Side-chain swaps in a nanobody against archaeal Spt4

Target, the archaeal transcription elongation factor Spt4: MPKVKACKRCRALTQGDVCPLCGSRDLTFNWEGVVAVLDPERSEVAKRLGYERSGLYALRVAEE

Starting nanobody (VHH): EVQLVESGGGLVQAGGSLRLFCAASGFTIDDYIMAWLRQAPGKRREWVALIASGIPPYYADSVKDRFTISRDNAKNTVSLQMNSLKPEDTAIYFCARYGGNEFDLWGQGTQVTVSS

Folding the sequences together gives this model.
Amino acid sequence: MPKVKACKRCRALTQGDVCPLCGSRDLTFNWEGVVAVLDPERSEVAKRLGYERSGLYALRVAEE
Amino acid sequence: EVQLVESGGGLVQAGGSLRLFCAASGFTIDDYIMAWLRQAPGKRREWVALIASGIPPYYADSVKDRFTISRDNAKNTVSLQMNSLKPEDTAIYFCARYGGNEFDLWGQGTQVTVSS
Repeated sequence: MPKVKACKRCRALTQGDVCPLCGSRDLTFNWEGVVAVLDPERSEVAKRLGYERSGLYALRVAEE
Repeated sequence: EVQLVESGGGLVQAGGSLRLFCAASGFTIDDYIMAWLRQAPGKRREWVALIASGIPPYYADSVKDRFTISRDNAKNTVSLQMNSLKPEDTAIYFCARYGGNEFDLWGQGTQVTVSS
């Protein structure tokens, strides 16, 4: 079973029960893809997707 | 006592292959997202690949189909098989552990140099 979850609010990936970036407990195993943000101020992908902090994010989170 | 130690770097001709190894101690790699990153001289560090339990491995577009990340839980090691190497793959390669909101443990790095 997958151990990695995505936050439904900010899409941060986590193995915990709380989103490490926004504190939400609204997490899902139903996610796809990885976006790695190492320097959010210089990342075109991070700017387009609204990722303001460094970290690993899901590219897509299922709405259900 | 927790540490990561990379090995396997070296000089290789373009088109060649190299396999990097990352030995972990003080923790179990199967419990974490583990990754390879690299930094070429004068450039920003970039992510290369990641591996974690329960998901497929993921790769940066620049290395997809040429690099394969794998792990050996019995030896507590992560590996990176690099095929069809190009001069632009020249970099120091780092193994890192993702600590939930950042990479919180890094190895010393291993140099890979690809000559044309």

The site spans strand residues of the target, including Leu13, Val34, Gly55 and Leu56, loop residues such as Val4, Gln15, Pro20, Trp31 and Leu38, and Arg42 in a helix. The nanobody meets it with all three CDR loops and part of its framework. Numbering runs sequentially along each chain rather than by an antibody scheme, and every swap is in the nanobody. All structures and outcomes here come from computation, not measurement.

1. Q: Asp31 in CDR1 hydrogen-bonds through its backbone to target Gln15. What does Asp31 to Leu do?

A: The swap is predicted to be neutral, so the starting design stays. Leucine only grazes target Pro2 and Gln15, and the hydrogen bond is no longer seen. Neither the bond nor the acidic side chain seems essential.

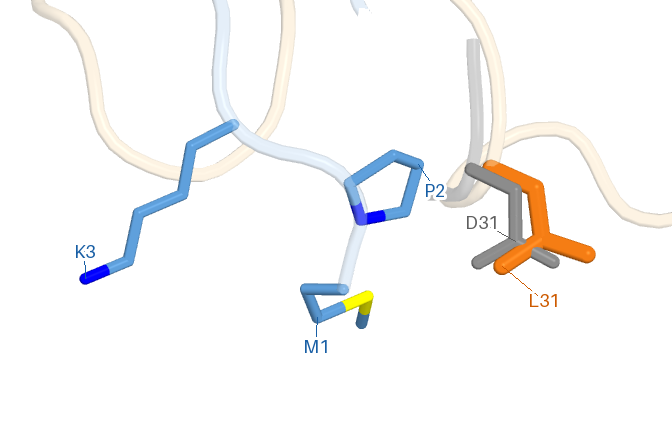
Asp31 to Leu near target Met1, Pro2 and Lys3, with the old side chain gray, the new one orange and target residues blue. Each close-up shows one of several predicted models, with close polar atoms joined by dashes; a bond that most other predictions lack is treated as absent in the text.

2. Q: Tyr32 in CDR1 brushes target Gln15, Tyr58 in CDR2 lies against target Trp31, Gly33 and Val34, and Asn101 in CDR3 meets target Pro20. How does a variant with Tyr32 to Leu, Tyr58 to His and Asn101 to Arg fare?

A: It is predicted to impair binding severely and is dropped. No reliable complex emerges, so there are no new contacts to read, and the loss cannot be assigned to one swap.

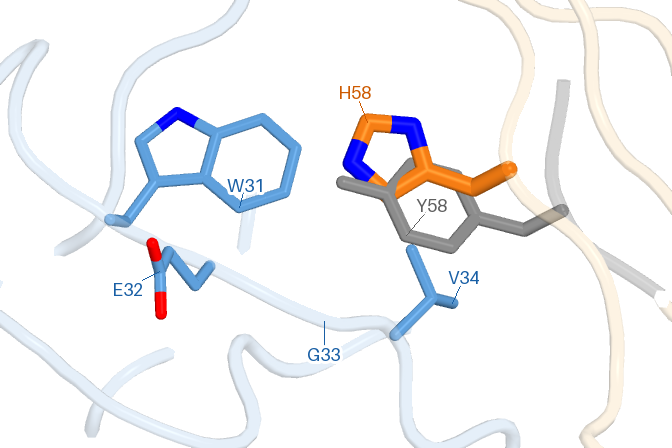
Tyr58 to His beside target Trp31, Glu32, Gly33 and Val34.

3. Q: Ile33 in CDR1 rests on target Val4 and Leu56. What follows from Ile33 to Met?

A: Binding is predicted to improve, and this becomes the best design so far. Methionine keeps both contacts and adds target Leu13 and Gln15. Its longer, unbranched side chain probably reaches across more of this largely nonpolar patch.

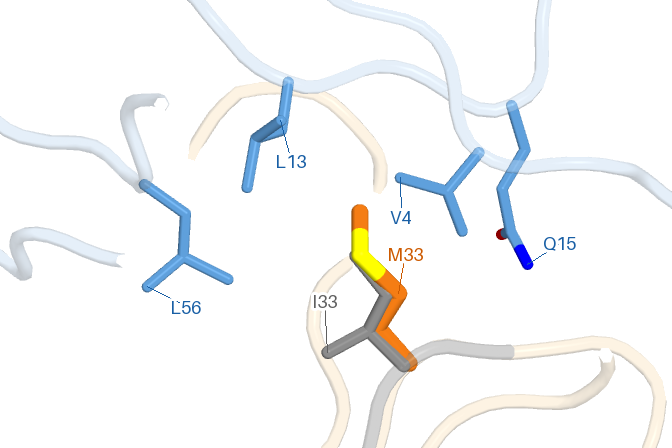
Ile33 to Met among target Val4, Leu13, Gln15 and Leu56.

4. Q: Tyr58 covers target Trp31, Gly33 and Val34. What is the effect of Tyr58 to Glu?

A: The swap is predicted to be strongly deleterious, and tyrosine stays. Glutamate still reaches target Gly33 and Val34 but loses Trp31. A flexible, charged chain is probably a poor substitute for a flat ring on this uncharged surface.

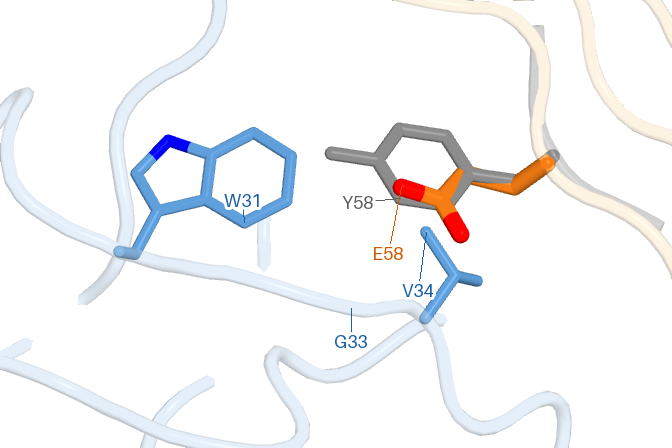
Tyr58 to Glu with target Trp31, Gly33 and Val34.

5. Q: Leu50 in CDR2 contacts target Val34 and Leu56. In CDR3, Tyr98 lies on target Gly55 and Leu56 and hydrogen-bonds to the Leu56 backbone, while Gly100 skims target Leu13 and Pro20. What happens with Leu50 to Ile, Tyr98 to Asp and Gly100 to Ile?

A: Together they are predicted to impair binding greatly, and none is kept. The binder's placement becomes uncertain. Putting a charge in place of the Tyr98 ring could be costly, but so could the altered shapes at positions 50 and 100.

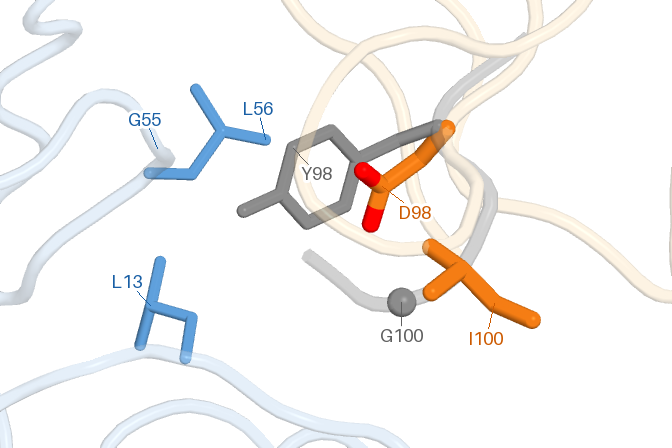
Tyr98 to Asp and Gly100 to Ile, laid onto the earlier design's pose, with target Leu13, Gly55 and Leu56.

6. Q: Tyr58 sits on target Trp31, Gly33 and Val34, and Asn101 on target Pro20. What comes of pairing Tyr58 to His with Asn101 to Gly?

A: The pair is predicted to be neutral and is not adopted. Histidine keeps all of tyrosine's partners, while glycine lightly touches target Pro20, Leu21, Ser54 and Gly55. A smaller aromatic ring apparently serves at position 58, which shifts suspicion in variant 2 toward the other swaps or the combination.

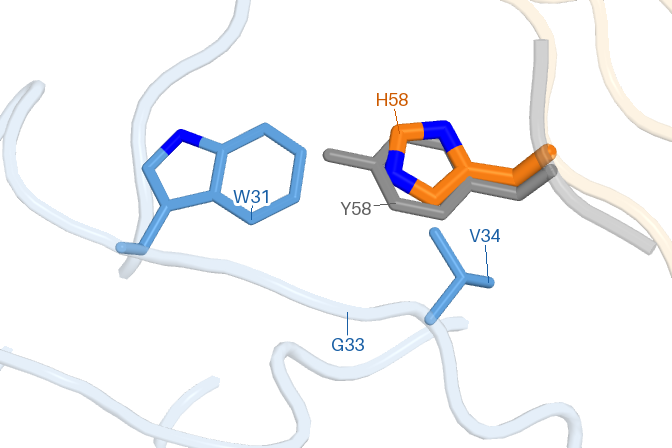
Tyr58 to His against target Trp31, Gly33 and Val34.

7. Q: Asp30 in CDR1 leans on target Met1. Does Asp30 to Ser change anything?

A: Predicted binding is essentially unchanged, and aspartate stays. Serine makes no lasting contact with the target, which suggests that aspartate's hold on the tip of the target chain is worth little.

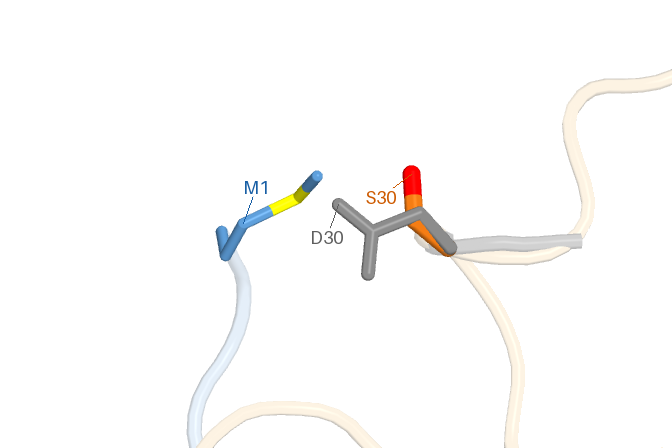
Asp30 to Ser near target Met1.

8. Q: Met33 spans target Val4, Leu13, Gln15 and Leu56, Leu50 meets target Val34 and Leu56, and Tyr58 meets target Trp31, Gly33 and Val34. How do Met33 to Tyr, Leu50 to Tyr and Tyr58 to Ser fare together?

A: This variant is predicted to be highly deleterious and is set aside. It has no dependable binding geometry. Two new rings may crowd the area around target Leu56, and serine may leave target Trp31 uncovered, but these effects cannot be separated.

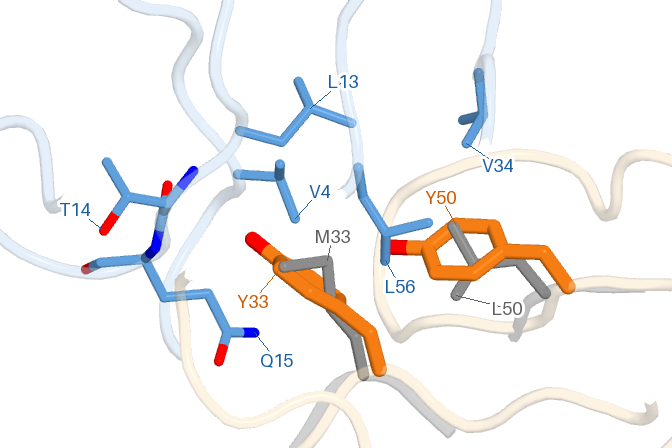
Met33 to Tyr and Leu50 to Tyr with target Val4, Leu13, Thr14, Gln15, Val34 and Leu56.

9. Q: Tyr58 lies along target Trp31, Gly33 and Val34, and Tyr98 along target Gly55 and Leu56, with its hydrogen bond to the latter. What results from Tyr58 to Glu plus Tyr98 to Arg?

A: The pair is predicted to impair binding sharply and is discarded. No trustworthy complex is found. Glu58 is already very damaging alone, so this says little about Arg98.

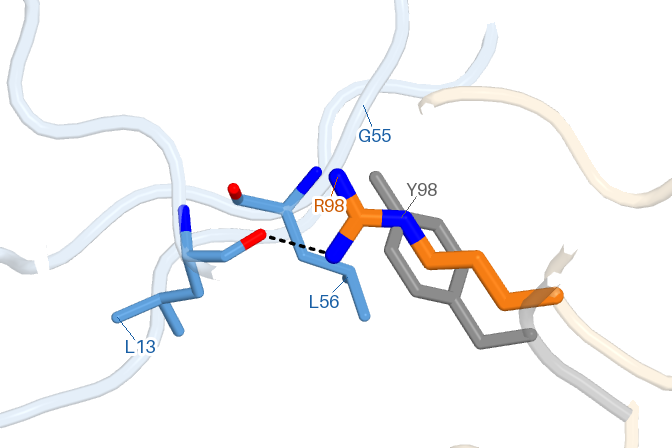
Tyr98 to Arg near target Leu13, Gly55 and Leu56.

10. Q: Tyr58 presents its ring to target Trp31, Gly33 and Val34. What about Tyr58 to Trp?

A: A large impairment of binding is predicted, so tyrosine remains. The nanobody no longer settles into a clear position. Being aromatic is evidently not enough, and the fused rings may be too bulky for a space that accepts tyrosine or histidine.

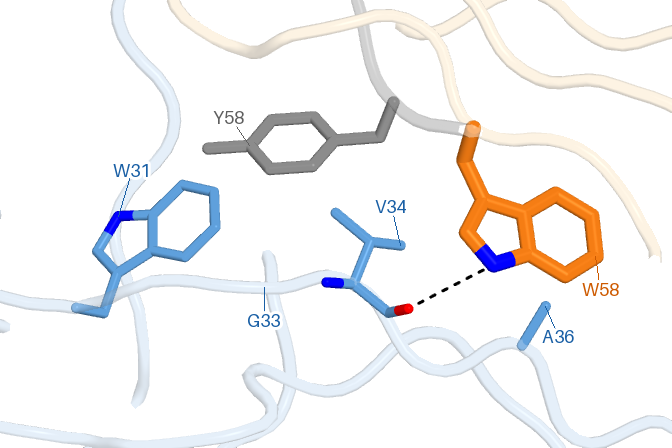
Tyr58 to Trp beside target Trp31, Gly33, Val34 and Ala36.

11. Q: Ser53 in CDR2 makes only glancing contact with target Met1, Pro2 and Val4. What does Ser53 to Tyr bring?

A: The swap is predicted to be neutral and is not carried forward. Tyrosine settles against target Met1 and Lys3. The start of the target chain may be too exposed or mobile for this extra contact to count.

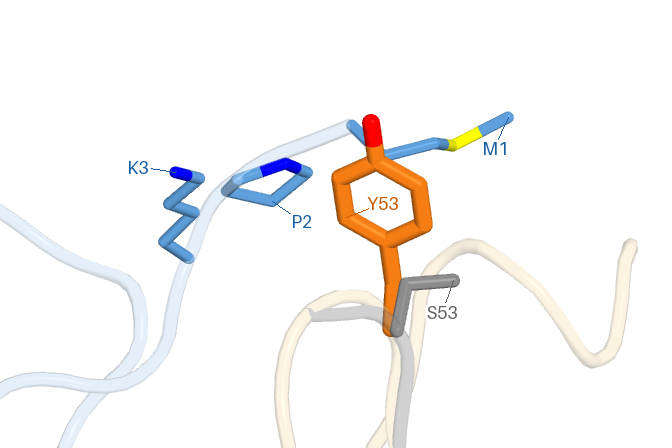
Ser53 to Tyr with target Met1, Pro2 and Lys3.

12. Q: Asp30 touches target Met1, Tyr58 touches target Trp31, Gly33 and Val34, and Phe103 in CDR3 sits against target Leu38 and Leu56. What is the result of Asp30 to Lys, Tyr58 to Val and Phe103 to Gln?

A: The combination is predicted to be severely deleterious and is dropped. The model cannot place it reliably. Losing two rings from nonpolar surfaces is a plausible cause, though no swap is isolated.

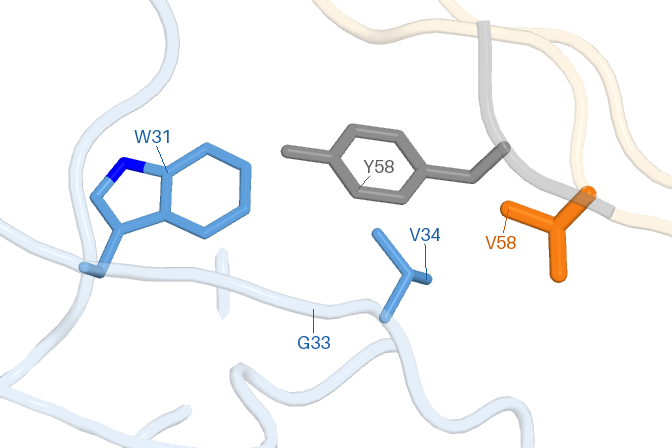
Tyr58 to Val with target Trp31, Gly33 and Val34.

13. Q: Asp30 rests on target Met1, while Tyr98 covers target Gly55 and Leu56 and bonds to the Leu56 backbone. How does Asp30 to Val with Tyr98 to Arg turn out?

A: Binding is predicted to be greatly impaired, and neither swap is kept. The complex is too uncertain to inspect. Since position 30 tolerates serine, Arg98 is the likelier cause, although valine is untested alone.

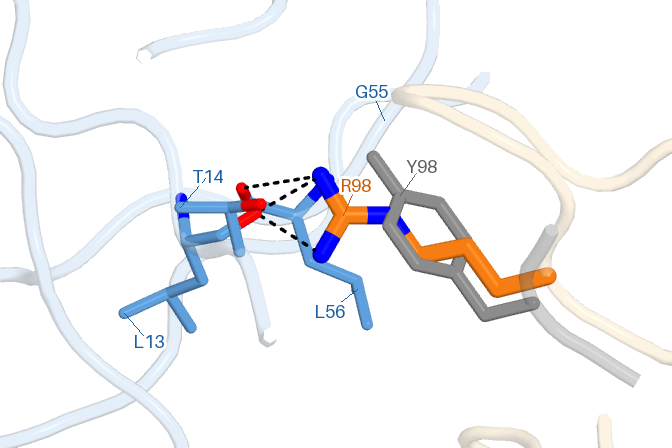
Tyr98 to Arg among target Leu13, Thr14, Gly55 and Leu56.

14. Q: Tyr98 offers target Gly55 and Leu56 a ring, and the Leu56 backbone a hydrogen bond. What does Tyr98 to Leu do?

A: By itself, this swap is predicted to be strongly deleterious, so tyrosine stays. No credible docking results. Leucine is nonpolar but has neither a flat face nor a hydroxyl, so the site probably needs one or both.

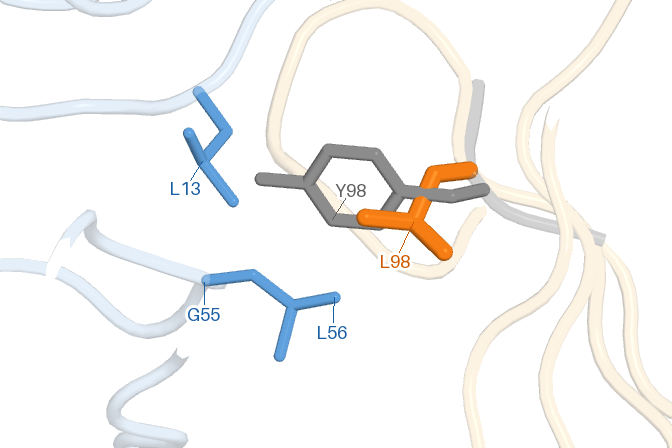
Tyr98 to Leu near target Leu13, Gly55 and Leu56.

15. Q: In the best design so far, Ile29 in CDR1 has no consistent target contact, Asp31 grazes target Pro2 and Gln15, and Asn101 rests on target Pro20. What comes of Ile29 to Val, Asp31 to Leu and Asn101 to Gly?

A: The set is predicted to be beneficial, and all three swaps join Met33 in the best design so far. Val29 stays off the target, Leu31 grazes the same residues as aspartate, and Gly101 skims target Pro20, Leu21, Ser54 and Gly55. These contacts do not explain the gain. Leu31 and Gly101 each appeared in a neutral variant, but Val29 is never tried alone, so the credit stays with the set.

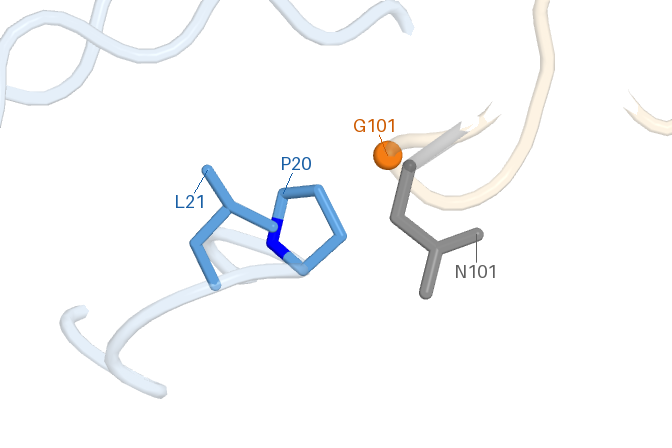
Asn101 to Gly near target Pro20 and Leu21.

16. Q: In this updated design, Tyr58 still lies on target Trp31, Gly33 and Val34. What does Tyr58 to His do alone?

A: It is predicted to be neutral, and tyrosine is retained. Histidine meets the same target residues, supporting the idea that a single flat ring matters more here than tyrosine's hydroxyl.

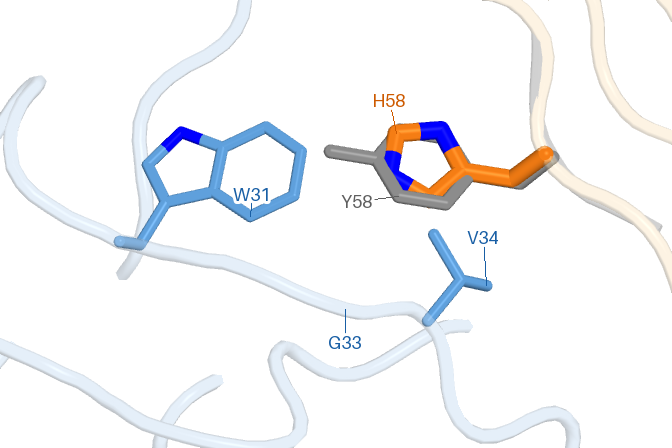
Tyr58 to His alongside target Trp31, Gly33 and Val34.

17. Q: Tyr58 contacts target Trp31, Gly33 and Val34, Gly100 brushes target Pro20, and Phe103 contacts target Leu38 and Leu56. How do Tyr58 to Trp, Gly100 to Ser and Phe103 to Leu fare?

A: They are predicted to impair binding heavily and are left behind. No well-defined complex appears. Trp58 alone could account for this, as in variant 10, so the other two swaps cannot be judged.

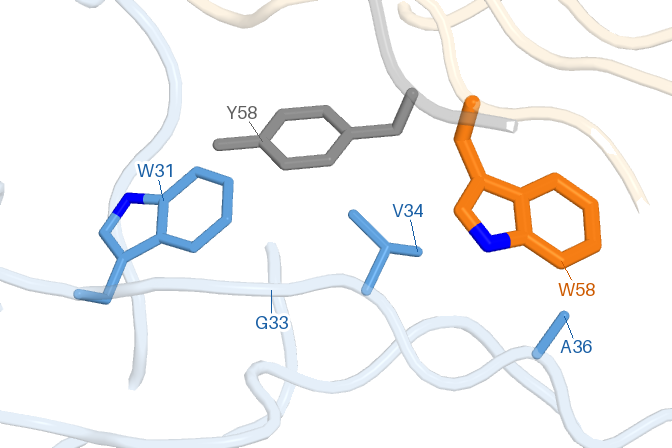
Tyr58 to Trp with target Trp31, Gly33, Val34 and Ala36.

18. Q: Asp30 now has no persistent contact with the target, and neither does Gly99 in CDR3. What follows from Asp30 to Glu with Gly99 to Ala?

A: The pair is predicted to improve binding and is carried forward. Glu30 reaches target Met1, Ala99 stays clear of the target, and the nanobody's Leu31 gains a backbone hydrogen bond to target Gln15. The longer glutamate may help seat CDR1, and alanine may stiffen CDR3, but neither is tested separately.

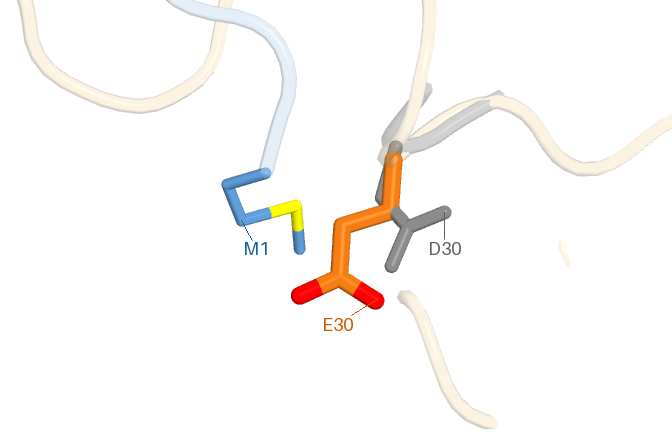
Asp30 to Glu beside target Met1.

Variant 18 is the best overall. It carries Val29, Glu30, Leu31, Met33, Ala99 and Gly101, has a confidently modelled interface, and is predicted to bind far better than the starting design.

Final nanobody: EVQLVESGGGLVQAGGSLRLFCAASGFTVELYMMAWLRQAPGKRREWVALIASGIPPYYADSVKDRFTISRDNAKNTVSLQMNSLKPEDTAIYFCARYAGGEFDLWGQGTQVTVSS

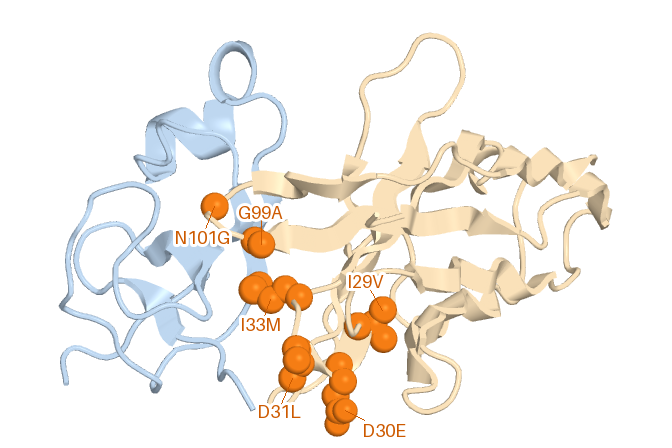
The whole final complex, with the target pale blue, the binder pale orange and side chains that differ from the start as orange spheres.

What does this target want from a binder? The predictions favor close-fitting cover for its mostly nonpolar surface. They favor tyrosine at nanobody position 98, lying on target Gly55 and Leu56 and hydrogen-bonding to the Leu56 backbone. At 58 they favor a single aromatic ring, tyrosine or histidine, against target Trp31, Gly33 and Val34. At 33, flexible methionine is preferred to isoleucine, reaching target Val4, Leu13 and Gln15.

The nanobody's Leu50 and Phe103 also meet target Leu56. They change only in multi-swap variants, all with large predicted losses, so keeping them is prudent, though their individual worth is unknown. Ile55 in CDR2 and framework residues Leu37, Arg44, Arg45 and Trp47 make further contacts but are untested. Among them, Arg44 forms a salt bridge with target Asp39 while lying close to the like-charged target Arg42.

Peripheral nanobody positions 30, 31, 53 and 101 tolerate some change, and the predicted gains involving 29, 30, 31, 99 and 101 come only in combinations. The predictions argue most clearly against glutamate or tryptophan at 58 and against giving up the tyrosine at 98, even for nonpolar leucine.